The target is UPF0102 protein CSB21_02265, from bacteria.

Target sequence: MNFFNKGLKAERFASGFLKKKGYKILETNFSSKFGEIDIIAKESDILCFIEVKYRKNRDFGLPEEFVDLRKQKKIIKTALYYLFVKNQDNINIRFDIVAVEKDLKGNFKARLIRNGFEADIE

Starting binder sequence: MSRRERRQREAKGALKIIAFLIELMASSGNKAALAYRIGRELLKRILEILEEREERGLPPLSEEEEVKKAKEIALELVEELAPELKEAVEAYE

Predicted structure:
Amino acid sequence: MNFFNKGLKAERFASGFLKKKGYKILETNFSSKFGEIDIIAKESDILCFIEVKYRKNRDFGLPEEFVDLRKQKKIIKTALYYLFVKNQDNINIRFDIVAVEKDLKGNFKARLIRNGFEADIE
Amino acid sequence: MSRRERRQREAKGALKIIAFLIELMASSGNKAALAYRIGRELLKRILEILEEREERGLPPLSEEEEVKKAKEIALELVEELAPELKEAVEAYE
């Protein structure tokens, strides 16, 4: 069963945004029993696991780049699994966030937050 | 099919043990680095076994044989690096 929503369009926009920033997109919507990662890409020699956050309205209590601890743990487990499935070793990794919003004209805007959270993998 | 893809298919048993270790260790706070370290060494040893068998003209391990071998290796590594988890790994089925 596929669920289409505004998040899917935001992820497509985020992919294009990242390409303009020099990222090489490797994979989108990687899933495991532990969770999902929206975008996996390389920036130079860094393997980046990217969460796309779409906001229609700003949250008063949370910054737009916030990823709660429970979600962080799911992303970390999924990234670990990805590294083994792809047999990746000796590679620098990073967890990035792309915050996506629509402006008043309905156009997407994005902001990149490199190193939005860290995992103690090394 | 690349050699990397071929070896990954042959290491399906190892990946099962690794997924179990991720669940046990990465869920327990700041043990992600330890899970990664154990998983990397486990995979390395299994791939070395598979490569050696191929060089000798032996058939690859079956998935069941690979899981059994991977569990043995995991027990050795856990006993050294995370002995509190030994009982949980022993119980894996």

All structures, contacts and changes in binding described here are computed predictions, not measurements.

## Glu23Arg

With Glu23Arg, the predicted affinity of the binder for the target falls. Glu23, on the binder's first helix, rests against the target's Phe34. Arginine keeps that contact but brings a positive charge close to the target's Lys33, and repulsion between the two is the likely cost. The starting design is retained.

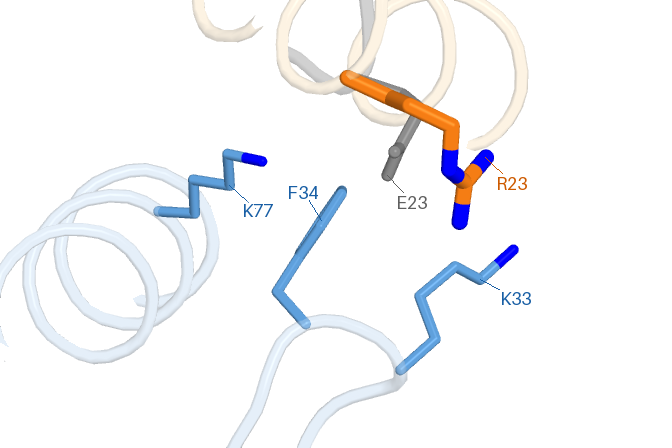
Glu23Arg beside target Lys33, Phe34 and Lys77, with the old side chain gray, the new one orange and target residues blue. Only one of the repeated predictions is pictured each time, with dashes for its possible hydrogen bonds; the text follows the consensus of the predictions, so the two can differ.

## Gly39Leu

Computed against the best design so far, Gly39Leu is strongly negative for binding. Gly39, on the binder's second helix, only grazes the target's Phe84, and the mutant has no reliable docked position. Glycine has no side chain, so leucine probably fills space that the target needs in order to approach. Glycine stays.

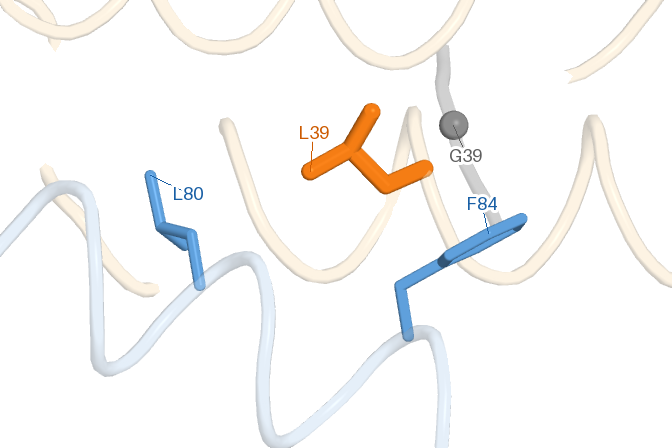
Gly39Leu with target Leu80 and Phe84.

## Ile22Ala

Ile22Ala gives a much worse binder in the prediction. From the first helix, Ile22 lies against the target's Phe34, Lys77, Leu80, Tyr81 and Phe84, a largely hydrophobic patch. With alanine, the complex cannot be modelled with confidence. A methyl group presumably cannot cover the surface that isoleucine buries, and the mutation is dropped.

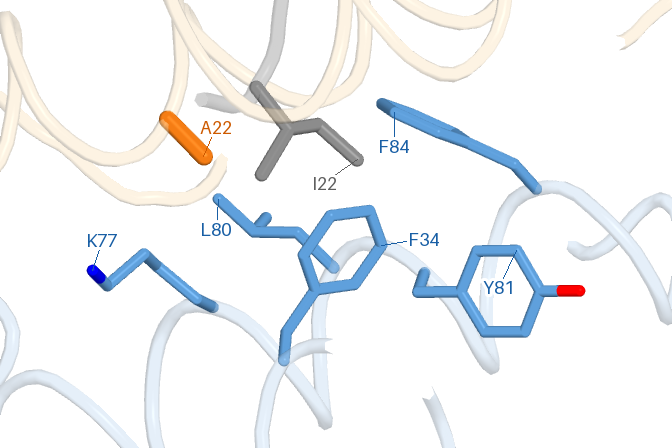
Ile22Ala among target Phe34, Lys77, Leu80, Tyr81 and Phe84.

## Glu23Asp and Leu85Phe

It would seem that Glu23Asp and Leu85Phe together leave predicted affinity higher. Aspartate preserves the contact with the target's Phe34 and adds a salt bridge to its Lys77, suggesting that the shorter acid places its charge better. Binder position 85, on the fourth helix, has no lasting target contact with either side chain. The salt bridge is the more visible explanation, but neither mutation is tested alone. This mutant becomes the best design so far.

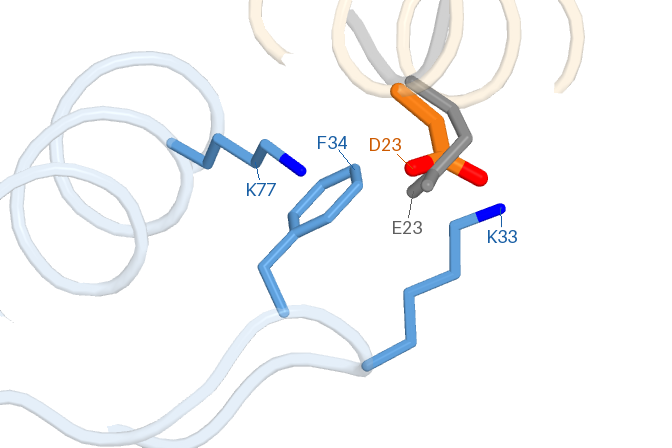
Glu23Asp with target Lys33, Phe34 and Lys77.

## Ser27Arg and Arg40Gln

The modelled interaction between the target and the Ser27Arg, Arg40Gln mutant suffers badly. Before mutation, the binder's Ser27 hydrogen-bonds to the target's Lys77. Its Arg40 contacts target Phe84, hydrogen-bonds to the backbone of Gln88 and forms a salt bridge with Asp89. The mutant finds no dependable placement. Arginine at 27 might repel Lys77, while neutral glutamine at 40 cannot form a salt bridge. Either could be responsible, and neither is kept.

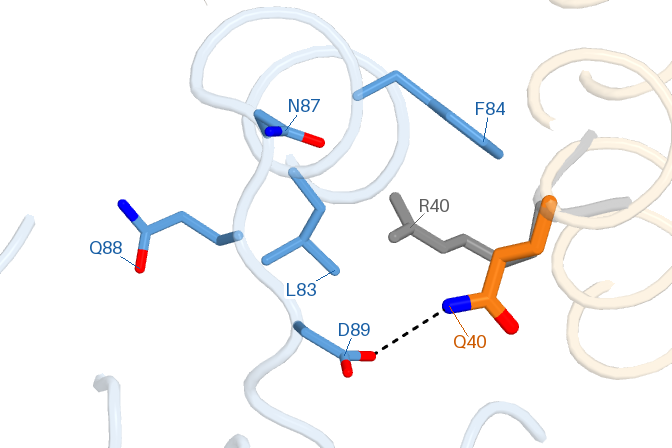
Arg40Gln with target Leu83, Phe84, Asn87, Gln88 and Asp89.

## Ile22Tyr

With Ile22Tyr, predicted affinity falls sharply. Isoleucine fits among the target's Phe34, Lys77, Leu80, Tyr81 and Phe84, whereas tyrosine leaves the binding arrangement uncertain. Since both a smaller and a larger residue do poorly, the site appears to select for shape as well as hydrophobic surface. Ile22 remains.

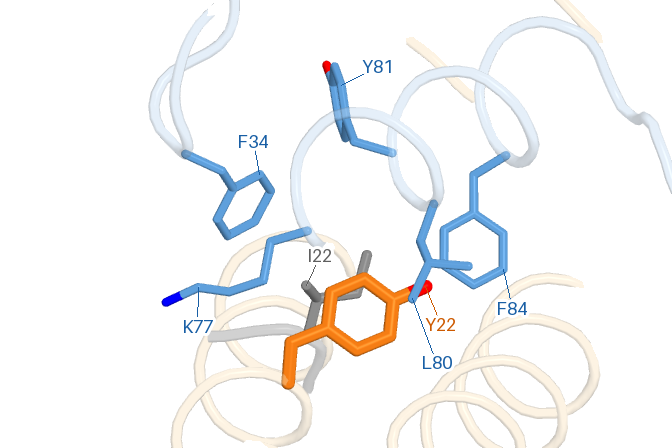
Ile22Tyr among target Phe34, Lys77, Leu80, Tyr81 and Phe84.

## Gly39Arg

The computed effect of Gly39Arg on binding is strongly negative. Glycine's light touch on the target's Phe84 again gives way to a complex that cannot be placed reliably. Arginine and leucine differ greatly in polarity but are both bulky, which points to lack of room as their shared problem. The mutation is discarded.

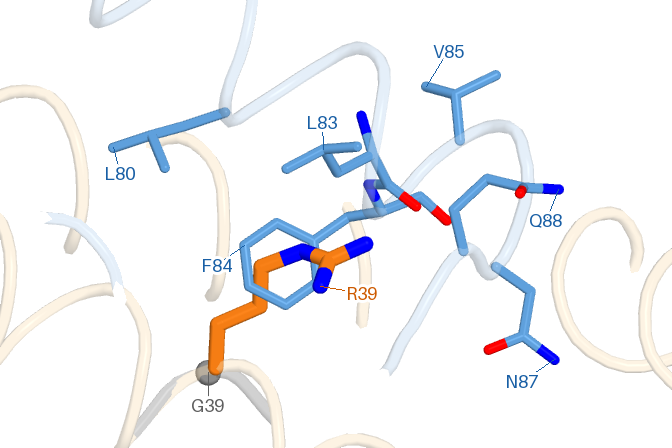
Gly39Arg laid onto the earlier design's pose, with target Leu80, Leu83, Phe84, Val85, Asn87 and Gln88.

## Leu43Asn

Leu43Asn yields a worse predicted binder. Leu43, a turn beyond Gly39 on the second helix, brushes the target's Phe84 and Asn87. Asparagine retains only the faint contact with Asn87, and the binder's Leu15 also loses its contact with Phe84. The short amide seems to give up hydrophobic surface without reaching a hydrogen-bond partner, and it is not adopted.

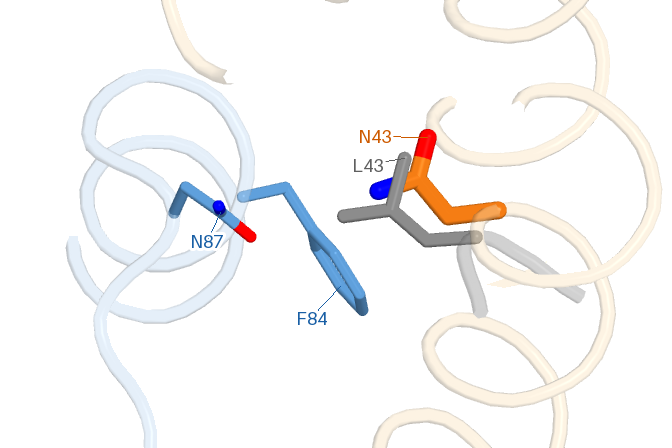
Leu43Asn with target Phe84 and Asn87.

## Leu43Lys

Lysine at the same position, Leu43Lys, would seem to leave predicted affinity higher. Where leucine makes only glancing contacts, lysine hydrogen-bonds to the backbone of the target's Phe84 and to Asn87, although the binder's Arg40 loses some packing against target Asp89. The comparison with asparagine suggests that a donor here needs a long, flexible side chain to reach its partners. This mutant is now the best design so far.

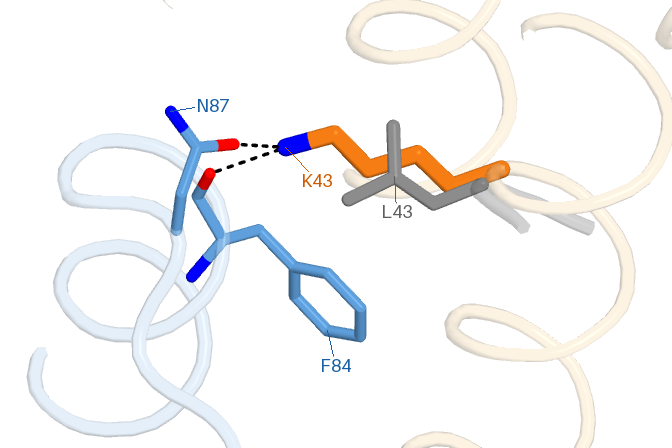
Leu43Lys with target Phe84 and Asn87.

## Ala19Tyr and Ser27Ala

With Ala19Tyr and Ser27Ala, both on the first helix, the predicted interaction suffers greatly. Ala19 sits against the target's Phe34 and Tyr81. Tyrosine trades Phe34 for Lys33 and adds a hydrogen bond to Tyr81, while Ala27 gives up serine's hydrogen bond to target Lys77 and merely skims Lys73. Elsewhere, the binder's Leu15, Ile22 and Arg40 lose contact with target Val85, Tyr81 and Phe84, respectively. The large ring may displace the helix, though its effect cannot be separated from that of Ser27Ala. Both are dropped.

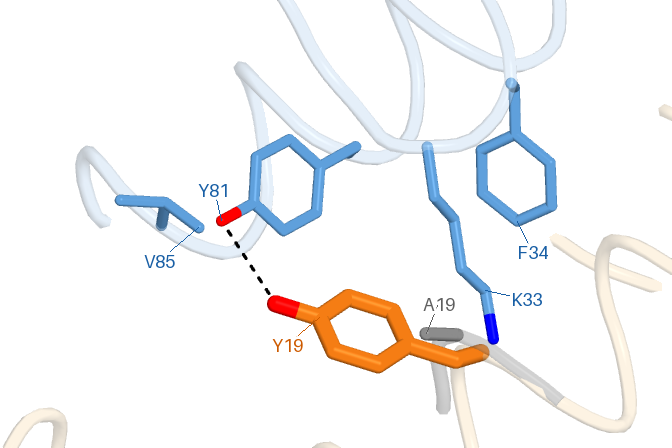
Ala19Tyr with target Lys33, Phe34, Tyr81 and Val85.

## Gln8Arg and Leu15Phe

With Gln8Arg and Leu15Phe, computed affinity drops steeply. On the first helix, Gln8 only just reaches the target's Asn87, and arginine finds no consistent partner. Leu15 nestles against target Tyr81 and Val85, but phenylalanine keeps only a marginal contact with Tyr81. The binder's Ala19 and Ala26 lose their packing against target Tyr81 and Lys77, although its Tyr36 gains a hydrogen bond to the backbone of Gln88. A poorly fitting ring at 15 is a plausible cause, but arginine may contribute. Neither is retained.

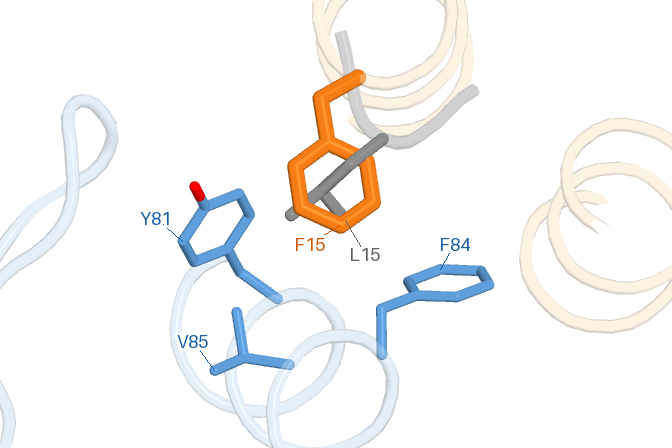
Leu15Phe with target Tyr81, Phe84 and Val85.

## Ala32Tyr

Compared with the best design so far, Ala32Tyr is computed to be positive for binding. Ala32, on the second helix, hardly reaches the target's Ile76 and Leu80. Tyrosine lies against both and against Ile121, apparently filling vacant space over a hydrophobic surface. The binder's Tyr36 also gains a hydrogen bond to the backbone of target Gln88. These gains seem to outweigh the loss of Leu15's contact with target Val85 and Ser27's hydrogen bond to target Lys77. The mutation is carried forward.

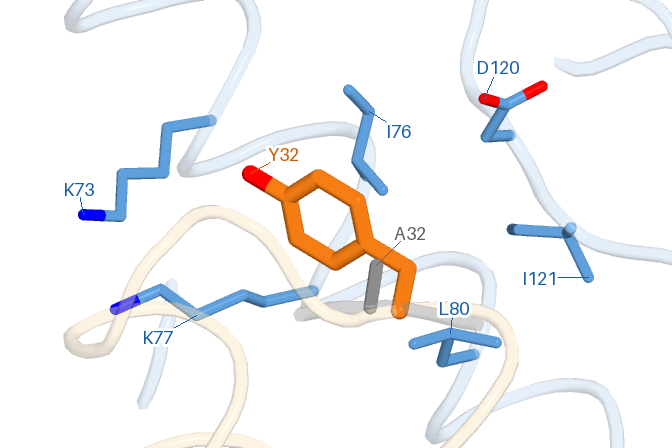
Ala32Tyr with target Lys73, Ile76, Lys77, Leu80, Asp120 and Ile121.

## Tyr36Phe

Tyr36Phe brings essentially no change in predicted binding. On the second helix, either ring contacts the target's Leu80, Leu83, Phe84 and Ile121. Phenylalanine lacks the hydrogen bond to the backbone of Gln88 but adds contact with Ile91. Meanwhile, the binder's Leu15 regains target Val85, and Arg40 loses its salt bridge to target Asp89. The ring appears to matter more than its hydroxyl group. With no clear gain, tyrosine stays.

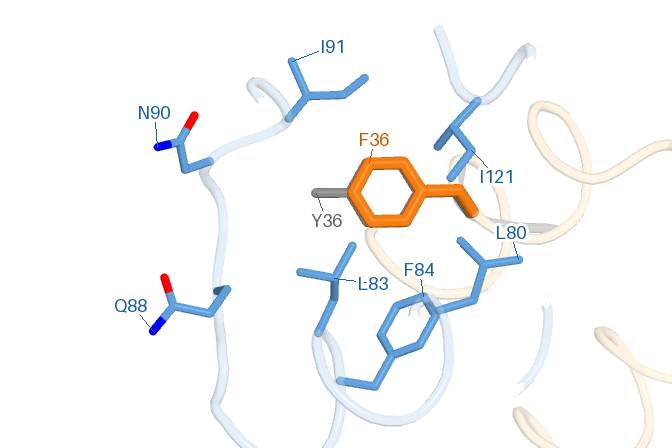
Tyr36Phe with target Leu80, Leu83, Phe84, Gln88, Asn90, Ile91 and Ile121.

## Ala26Leu

It would seem that Ala26Leu lowers predicted affinity. Ala26, on the first helix, touches the target's Lys77 and hydrogen-bonds through its backbone to Lys73. Leucine keeps only the Lys77 contact. The binder's Leu15, Ser27 and Tyr32 gain interactions, but Tyr36 loses target Gln88 and Ile121, and Arg40 loses Phe84. The extra bulk probably shifts how the helices sit on the target, and alanine is kept.

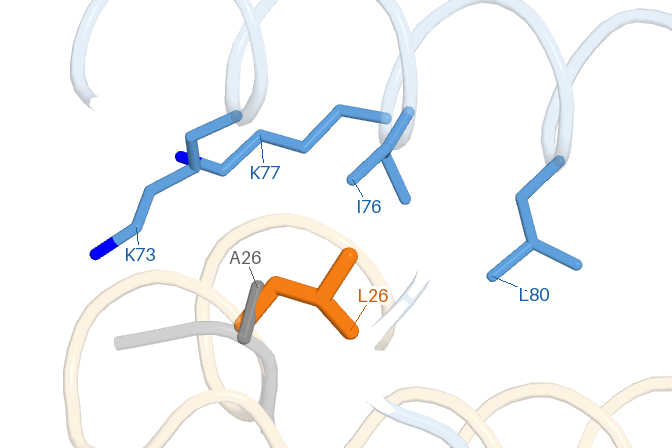
Ala26Leu with target Lys73, Ile76, Lys77 and Leu80.

## Gln8Met and Gly39Ala

The modelled interaction between the target and the Gln8Met, Gly39Ala mutant suffers. Methionine exchanges glutamine's hydrogen bond to the backbone of target Val85 for light contacts with Phe84, Val85 and Asn87. The binder's Glu5 gains a salt bridge to target Lys86, but its Arg9 approaches the same positive charge. Ala39 meets target Phe84 more fully than glycine does, yet the binder's Leu15 loses Phe84, and Tyr36 loses Leu83 and Gln88. Even a methyl group at 39 may crowd the interface, although the pair does not isolate that effect. Both mutations are set aside.

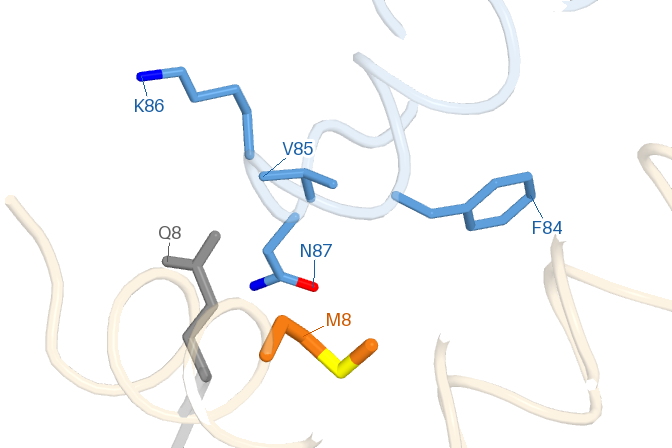
Gln8Met with target Phe84, Val85, Lys86 and Asn87.

## Leu15Tyr

With Leu15Tyr, predicted affinity falls a long way. Leucine contacts the target's Tyr81 and Phe84, whereas tyrosine rests on Val85 instead. Further along the binder's helix, Ala19 and Ile22 both lose Tyr81. As in the mutant containing Leu15Phe, an aromatic ring here seems to disturb its neighbors' packing. Leucine is retained.

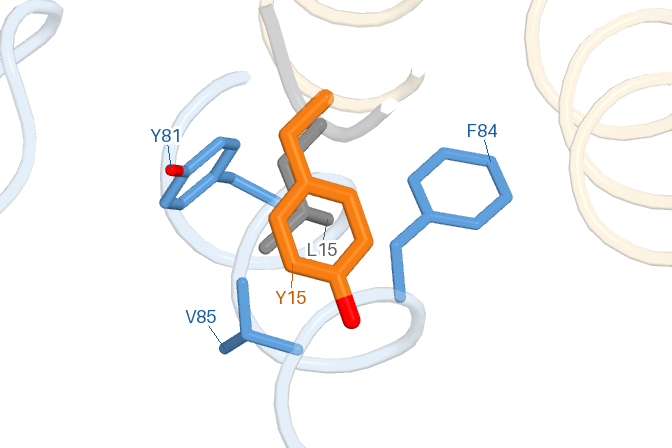
Leu15Tyr with target Tyr81, Phe84 and Val85.

## Lys68Glu

The computed outcome of Lys68Glu is roughly flat for binding. This position is on the binder's third helix, and neither residue makes a sustained contact with the target, which presumably explains why reversing the charge matters so little. The best design so far is unchanged.

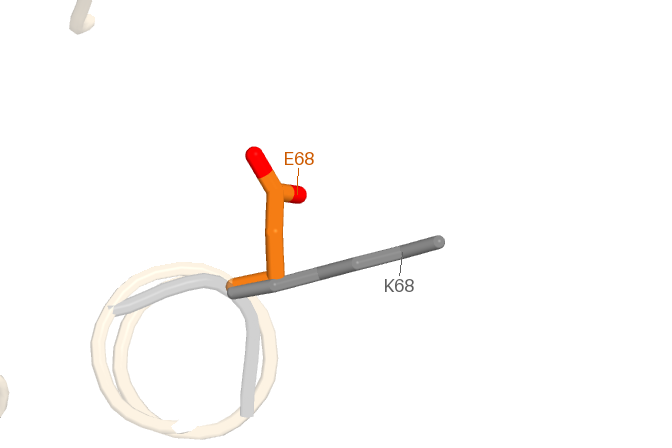
Lys68Glu, with no target residue near enough to be drawn.

## Asp23Ser and Gly39Thr

Asp23Ser with Gly39Thr makes a far worse predicted binder. Serine forfeits the salt bridge to the target's Lys77 and most of the contact with Phe34. Threonine, like glycine, only grazes target Phe84. The binder's Ile22 and Tyr36 lose Phe84 and Ala19 loses Tyr81, while Lys43 gains packing against Phe84 and Arg40 a hydrogen bond to Asn90. Both the missing charge and crowding at 39 could contribute, and neither mutation is kept.

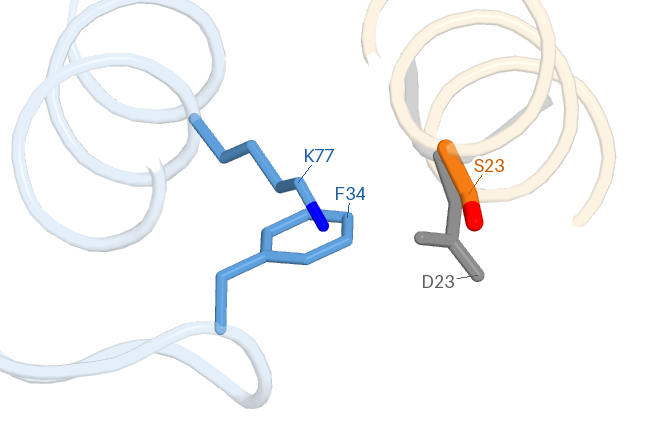
Asp23Ser with target Phe34 and Lys77.

## Gln8Asp

Gln8Asp would seem to leave predicted affinity about where it was. Glutamine hydrogen-bonds to the backbone of the target's Val85, while aspartate has no persistent target contact. That bond therefore appears to contribute little. Glutamine stays.

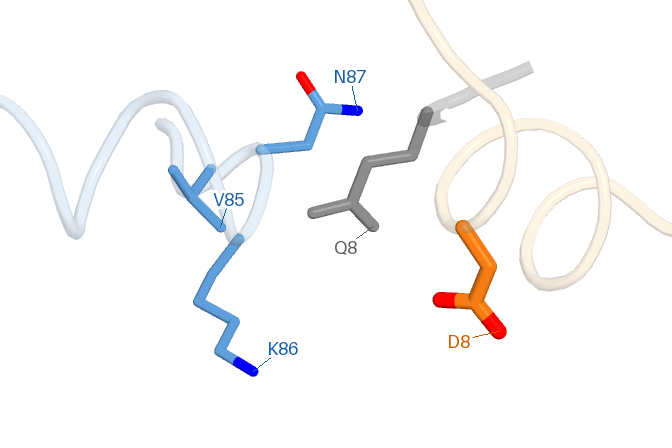
Gln8Asp with target Val85, Lys86 and Asn87.

## What the predictions favor

The best design overall is the Ala32Tyr mutant, which also carries Glu23Asp, Leu43Lys and Leu85Phe. It is predicted to bind far better than the starting design, through a confidently modelled interface.

Final binder sequence: MSRRERRQREAKGALKIIAFLIDLMASSGNKYALAYRIGRELKKRILEILEEREERGLPPLSEEEEVKKAKEIALELVEELAPEFKEAVEAYE

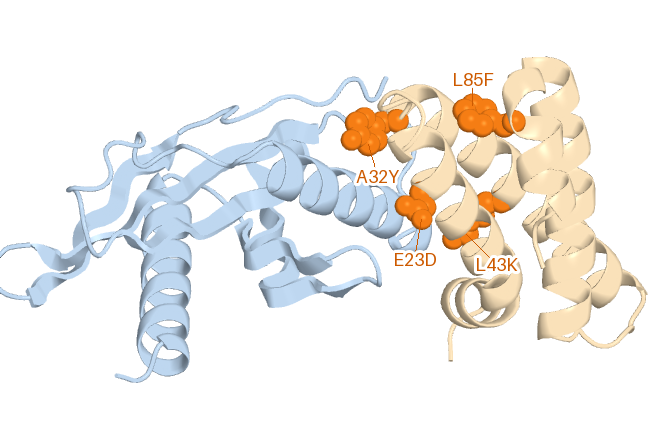
The final complex, with the target pale blue, the binder pale orange and the side chains that differ from the start as orange spheres.

The predictions favor a close hydrophobic fit around the target's Phe34, Leu80, Tyr81, Phe84 and Ile121. The binder's first helix supplies Leu15, Ile18, Ala19 and Ile22, with aliphatic side chains preferred at 15 and isoleucine preferred to a smaller or larger residue at 22. The second helix supplies aromatic rings: tyrosine at 32 reaches target Ile76, Leu80 and Ile121, and either tyrosine or phenylalanine serves at 36.

Around this core, the favored polar residues complement the target. Aspartate at binder position 23 pairs with Lys77, Arg40 pairs with Asp89, and a long donor such as lysine at 43 reaches Asn87 and the backbone of Phe84. The backbones of binder Ala26 and Ala33 hydrogen-bond to target Lys73 and Asp120.

The predictions disfavor positive charge at binder position 23, aromatic rings at 15 and 22, a short amide at 43, and added bulk at 26, at 39 and possibly at 19. Every mutant that replaces Gly39 fares worse, so glycine is the safest choice there, while acidic replacements at 8 and 68 make little difference. Larger side chains are favored only where the target appears to leave room for them.